# Side chains for the face of a nuclease domain

How can a small protein grip a β-sheet surface where greasy side chains lie among charged ones and backbone groups face water? It must cover the grease while compensating each polar group it buries. Our target is a Phage-Barnase-EndoU-ColicinE5/D-RelE-like nuclease domain-containing protein from Candidatus Magasanikbacteria, and our binder is an 84-residue minibinder.

Target: MKILGVGSFGVIYSGLTEQAAIDFLITKRHGEKKAAFVRFEIGKIDLVWGEQGTSIKEGHGLVHILEKHPEIISELAKIIIEGVVYKQGNDRLLIVKNVGEDKNQVAAVRLDWNGNEKTWLVSAFNEP

Starting binder: METRRERVERVLRRLLRSDPRYRVFFLERLSRSSDNQNVLAIDDGRPLSEEARRRIRRAFRRANAVILGFLRIDDTGQFIIIFR

Computed backbone of the complex, before any changes:
């Protein structure tokens, strides 16, 4: 595990990937994990702890996913690795994994943050 | 000949004409797949009423398209429909 510096959400870590990176950042409850995943269609995908939402502002990152859809955390790596990638405009991707009849899991990726190129997992959710 | 995507777009645009705040657009698929799967989004973030959802399902049946999923994106509020 290496510290690369400090970013928008705290310390930037490297060295772990996939589910291990998710579990690590959940343990830390702050910061960013660089290059946690790689997809041919996307390139490197980073994890961020993020910010919880309020009644006025939507949250983003792992903290948001834990708050809204804690049950999806154990499947999150598989969604990102195995899902079908769709582009939504110029600054977002959706990764969609069908896991059964009328059962879909979705991860949302942001390609921009304040005018800078980023590739951050910002949310994940499933059929209600 | 009109494609399934074009049929669905035409039917949905007619259905949602009475509420011009809704915008329907198809997402570009970047992954290769043999599945005939599409995703569209309904912009503006407003919740669709149960009546609107029922009308949308009926429209898909009339267009010979199968809804595979009907989900709300939780960080934007937009609805997406996964269909073939």
């Amino acid at each position: 595990m290496k510290i690369l510096g400090v970013g928008s959400f705290g310390v930037i870590y490297s060295g772990l990937t996939e589910q291990a990176a998710i579990d690590f950042l959940i343990t830390k409850r702050h910061g960013e994990k660089k290059a946690a995943f790689v997809r041919f269609e996307i390139g490197k995908i980073d994890l961020v702890w993020g910010e919880q939402g309020t009644s006025i502002k939507e949250g983003h990152g792992l903290v948001h996913i834990l708050e809204k859809h804690p049950e999806i955390i154990s499947e999150l790596a598989k969604i990102i690795i195995e899902g079908v990638v769709y582009k939504q405009g110029n600054d977002r991707l959706l990764i969609v994994k069908n896991v059964g009849e009328d059962k879909n899991q979705v991860a949302a990726v942001r390609l921009d943050w304040n005018g800078n190129e980023k590739t951050w997992l910002v949310s994940a959710f499933n059929e209600p | 000949m009109e494609t399934r995507r074009e049929r669905v777009e035409r039917v949905l645009r007619r259905l949602l004409r009475s509420d011009p705040r809704y915008r329907v657009f198809f997402l570009e698929r970047l992954s290769r797949s043999s599945d005939n799967q599409n995703v569209l989004a309904i912009d503006d973030g407003r919740p669709l009423s149960e009546e609107a959802r029922r009308r949308i399902r009926r429209a898909f049946r009339r267009a010979n398209a199968v809804i595979l999923g009907f989900l709300r994106i939780d960080d934007t509020g937009q609805f997406i429909i996964i269909f073939r």

Every structure and every effect of a substitution here is computed, not measured. Substitutions are always in the binder, and each round is compared with the working design, the best so far.

## L27→T

Does the L27→T variant bind more or less avidly? Much less, the prediction says. Leucine in this loop rests against the target's Y86, K87, Q88 and L94. Threonine offers only a hydrogen bond to the K87 backbone, apparently poor compensation for the lost packing.

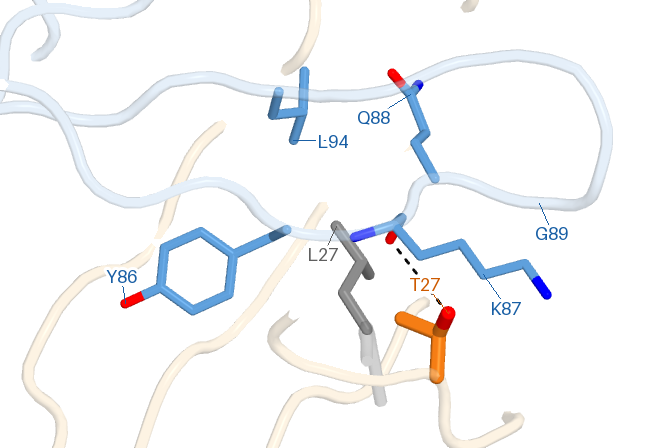
L27→T near target Y86, K87, Q88 and L94, with the old side chain gray, the new orange and target residues blue. Here and below, any dashes link polar atoms that lie close in one sampled model; a bond that most other predictions lack is treated as absent in the text.

## S31→G and T76→W

Do S31→G and T76→W together favour or disfavour binding? Neither, as modelled. Glycine gives up the loop serine's hydrogen bonds to target E41 and V85, and binder D74 loses its own. In another loop, tryptophan reaches target R92, A108 and R110, so gains and losses may cancel.

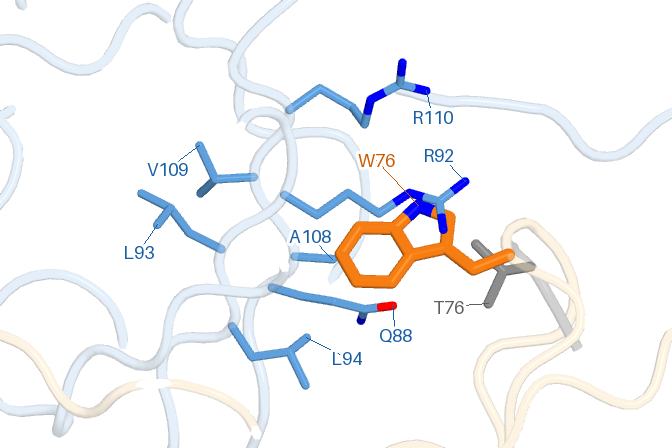
T76→W near target R92, A108 and R110.

## D74→Y

Does D74→Y hurt binding? Yes, it is predicted to. The loop aspartate hydrogen-bonds to target H64, H69 and S123. Tyrosine lies against E58 and both histidines without those bonds, suggesting that bulk cannot replace a carboxylate here.

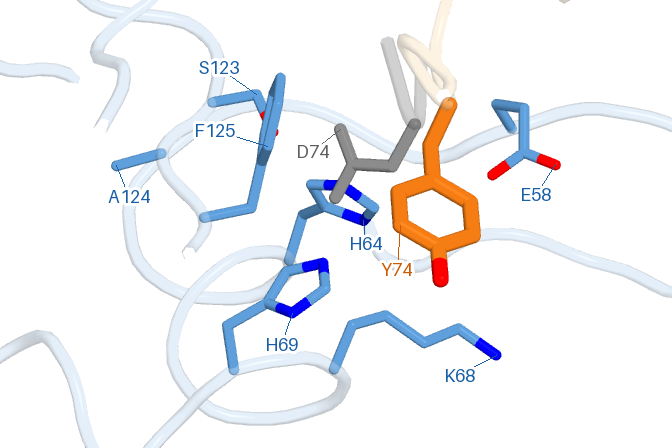
D74→Y among target E58, H64, H69 and S123.

## L27→Q and A41→S

Suppose we introduce L27→Q and A41→S: what happens? Predicted binding falls sharply. Glutamine keeps contact with target K87 and Q88 but abandons Y86 and L94. The strand residue A41 only grazes the target, so suspicion falls on position 27, though this pair cannot settle it.

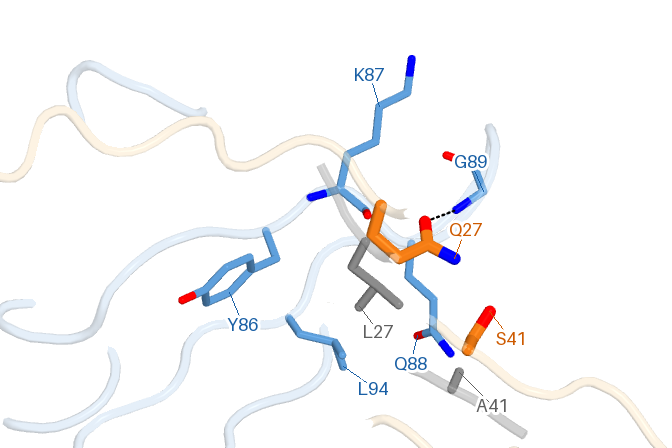
L27→Q, made with A41→S, near target Y86, K87, Q88 and L94.

## Q78→E

Is the Q78→E variant more or less avid? About equally avid, by computation. Both side chains hydrogen-bond from a binder strand to target Q88, whose amide can donate to either. The working design keeps glutamine.

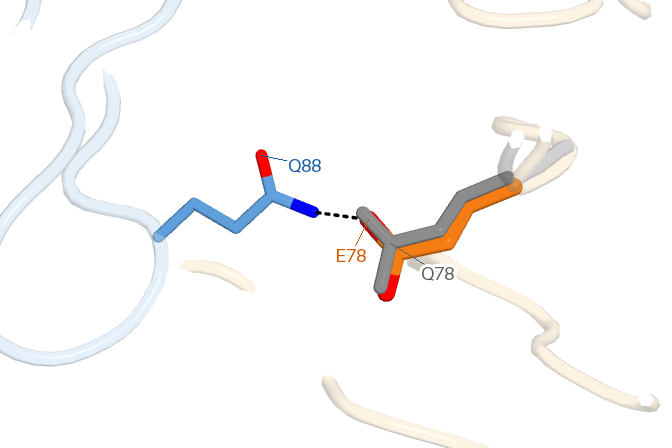
Q78→E beside target Q88.

## E28→W

Would you say E28→W favours binding? The model says it disfavours it. This loop residue pairs with target K87 backbone to backbone, and so does tryptophan. The contacts leave the decline unexplained.

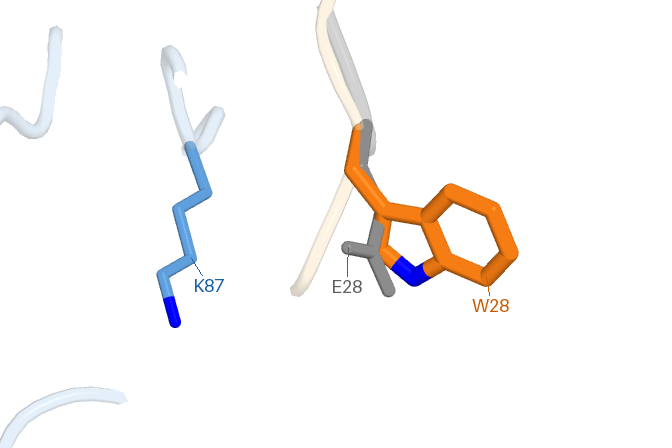
E28→W beside target K87.

## E28→K

Does E28→K hurt? No, predicted binding is essentially unchanged. The backbone bond to target K87 survives the charge reversal, so charge seems to matter little here. Glutamate stays.

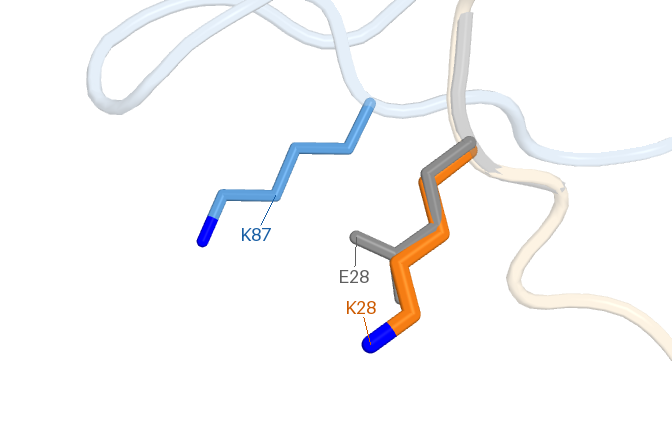
E28→K beside target K87.

## L27→P and L68→Q

What happens with L27→P and L68→Q? Modelled binding decreases. Proline touches target Y86 and Q88 but loses K87 and L94, while strand position 68 keeps its backbone bond to target N104. Binder D74 also comes near the like-charged target E58. Either substitution could be responsible.

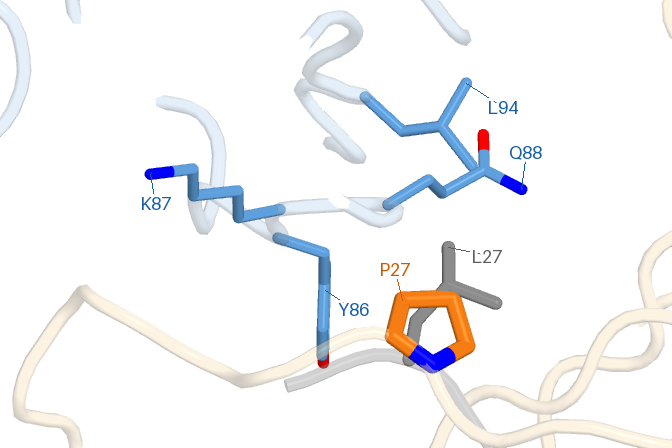
L27→P near target Y86, K87, Q88 and L94.

## E28→D and L30→Y

Do E28→D and L30→Y make a more or less avid binder? A far less avid one, we predict. Both loop positions retain their backbone bonds. Tyrosine trades leucine's contact with target E41 for L93 and a hydrogen bond to K87. These contacts do not explain so large a fall.

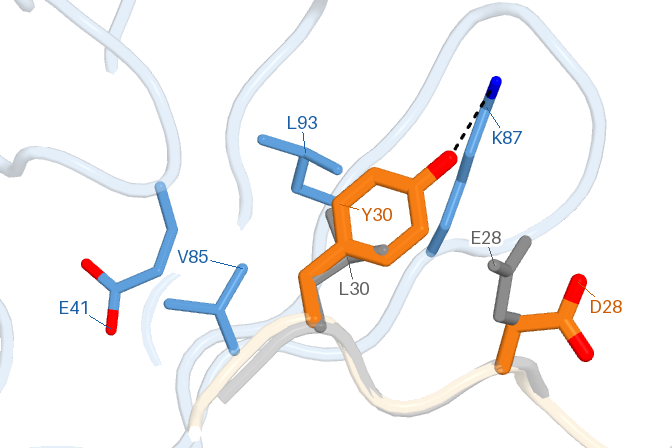
L30→Y and E28→D near target E41, V85, K87 and L93.

## L27→A and I80→L

Is binding favoured by L27→A with I80→L? It is disfavoured in the prediction. Alanine reaches only target Y86, strand residue 80 shifts from target L94 to V106, and binder I73 also leaves L94. Uncovering that greasy side chain is a plausible cost.

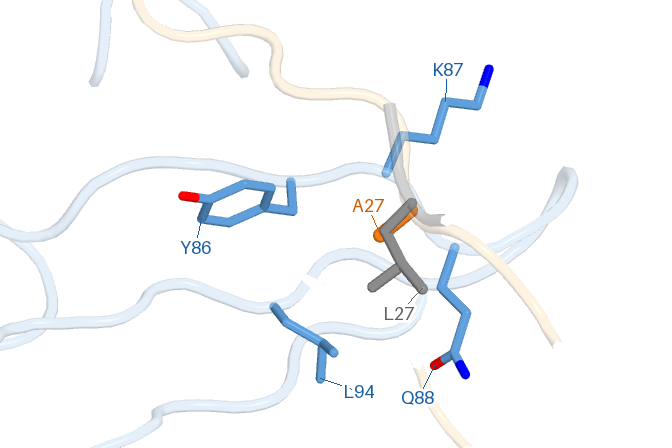
L27→A near target Y86, K87, Q88 and L94.

## S31→Y and Q37→W

Do S31→Y and Q37→W harm binding? Yes, severely, as computed, and the binder can no longer be placed reliably. The original loop residues hydrogen-bond to target E41, V85 and Y86. Large rings may not fit so close to that strand, but we cannot say which is at fault.

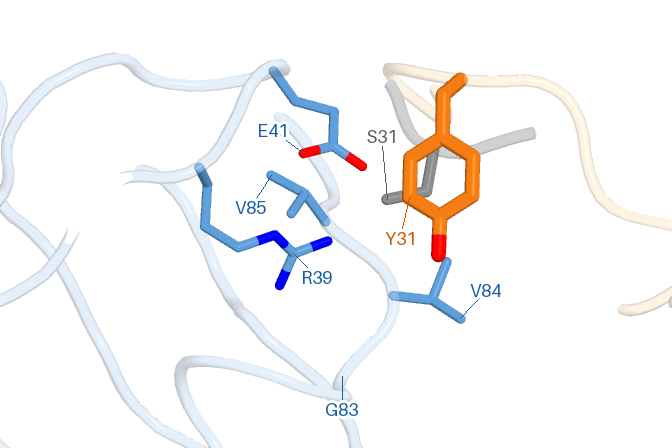
S31→Y near target R39, E41, V84 and V85.

## L27→S

If we try L27→S, what follows? Predicted binding drops steeply, leaving no trustworthy arrangement of the complex. Small, polar serine presumably cannot replace leucine's cover over target Y86 and its neighbours.

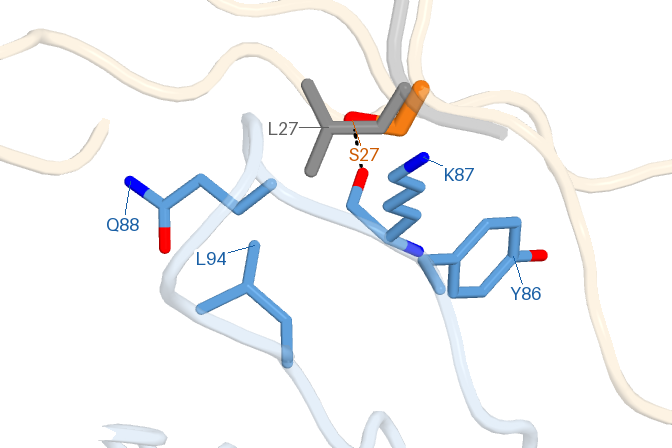
L27→S near target Y86, K87, Q88 and L94.

## I67→H

Should I67→H bind more or less avidly? Less, according to the model. Both residues merely brush target D102 from a binder strand. Elsewhere, binder R57 gains a salt bridge to D102 and binder L27 loses some packing, but no clear cause emerges.

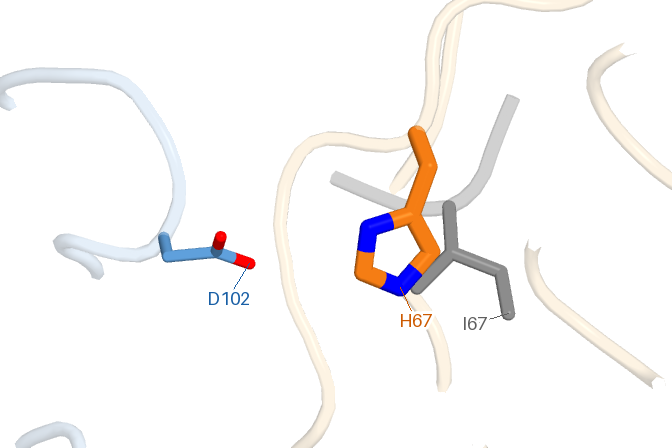
I67→H beside target D102.

## D74→E

Does D74→E favour or disfavour binding? It favours predicted binding, and this variant becomes the working design. Glutamate keeps the hydrogen bonds to target H64, H69 and S123 and adds packing against H69. Its extra methylene may seat the carboxylate better, despite the nearby negative charge of target E58.

The wider interface shifts too: binder R57 pairs with target D102 and binder Q37 meets target V84, while binder L27 withdraws from K87, Q88 and L94.

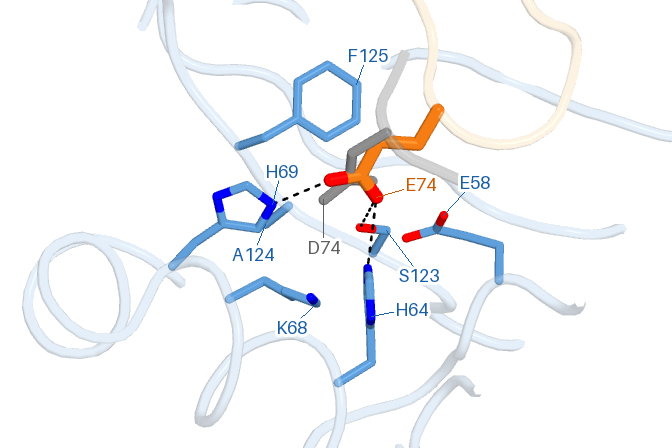
D74→E among target E58, H64, H69, S123 and F125.

## L68→V and E74→S

Do L68→V and E74→S hurt? Yes, expected binding suffers greatly. Serine only skims the polar pocket that glutamate bonds into. Valine keeps the backbone bond to target N104 but loses the one to D102, along with packing on N98. Both losses may contribute.

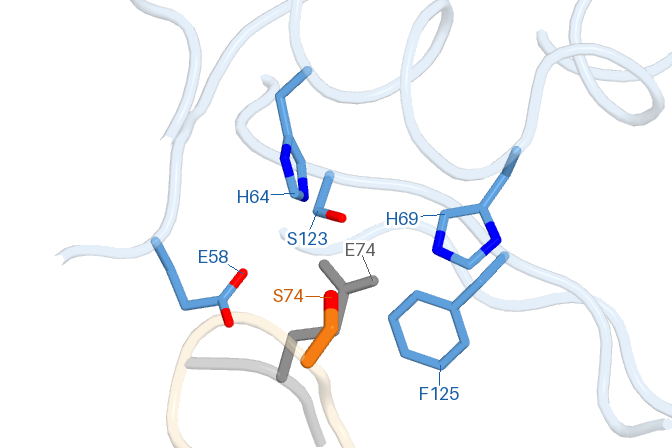
E74→S near target E58, H64, H69, S123 and F125.

## S31→D and Q37→Y

What if we introduce S31→D and Q37→Y? Computed binding collapses, and no dependable docked structure remains. Aspartate would put a negative charge where serine bonds to target E41, and tyrosine might crowd V84, Y86 and V96, where glutamine nestles. Either could explain the result.

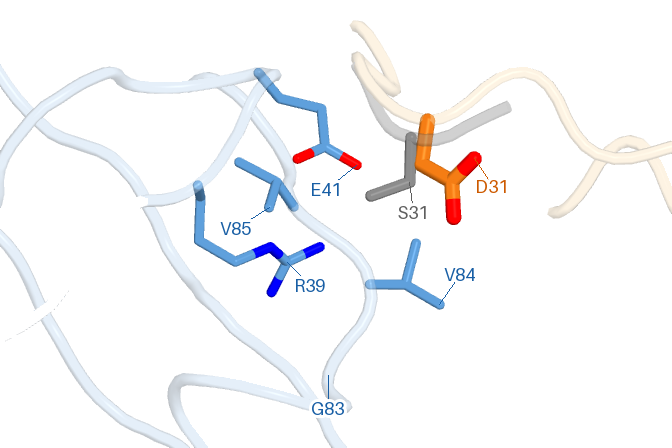
S31→D near target R39, E41, V84 and V85.

## N64→G and G77→R

Does the variant with N64→G and G77→R bind more or less avidly? More avidly, in the prediction, so both are carried forward. Neither loop position holds a lasting contact with the target, before or after. Binder D75 gains contact with target E58 while a few contacts elsewhere lapse. Altered loop shapes might help, but the contacts neither explain the gain nor single out one substitution.

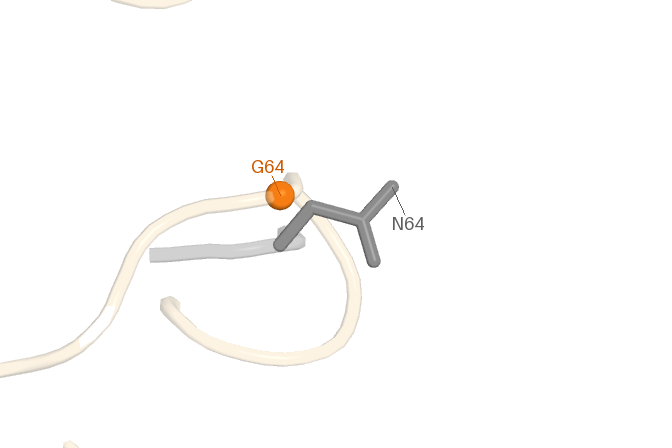
N64→G, with no target residue close enough to be drawn.

## The resulting binder

The best design overall carries N64→G, D74→E and G77→R. Its predicted binding is far better than that of the starting binder, and its interface is modelled with confidence.

Final binder: METRRERVERVLRRLLRSDPRYRVFFLERLSRSSDNQNVLAIDDGRPLSEEARRRIRRAFRRAGAVILGFLRIEDTRQFIIIFR

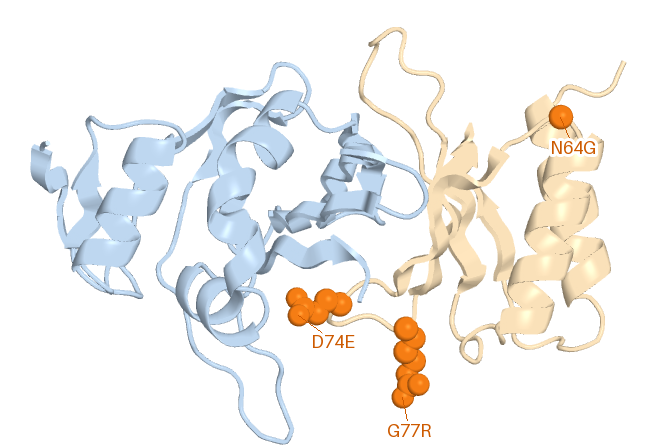
The final complex, with the target pale blue, the binder pale orange and side chains that differ from the start as orange spheres.

## What this target wants from a binder

Along the target strand from V84 to Q88, the predictions favour backbone pairing through binder positions 28 and 30, with leucine at 27 against target Y86. Every variant replacing that leucine fares worse, and those with polar replacements fare worst. Since it touches only Y86 in the final model, it may also shape its own loop.

At the target's H64, H69 and S123, the predictions favour a carboxylate at binder position 74, with glutamate ahead of aspartate and tyrosine behind both. The favoured design also lays binder L71, I73 and I82 over target L94, V96, V106 and F125, holds target D102 and N104 through the backbone of L68, and pairs R57 with D102, though these roles are not tested individually.

Position 78 accepts glutamine or glutamate, and position 28 glutamate or lysine, but tryptophan at 28 is disfavoured. The predictions also favour keeping L30, S31 and Q37. Avoid combining an aromatic residue at 37 with bulk or negative charge at 31, and be wary of tyrosine at 30 alongside aspartate at 28.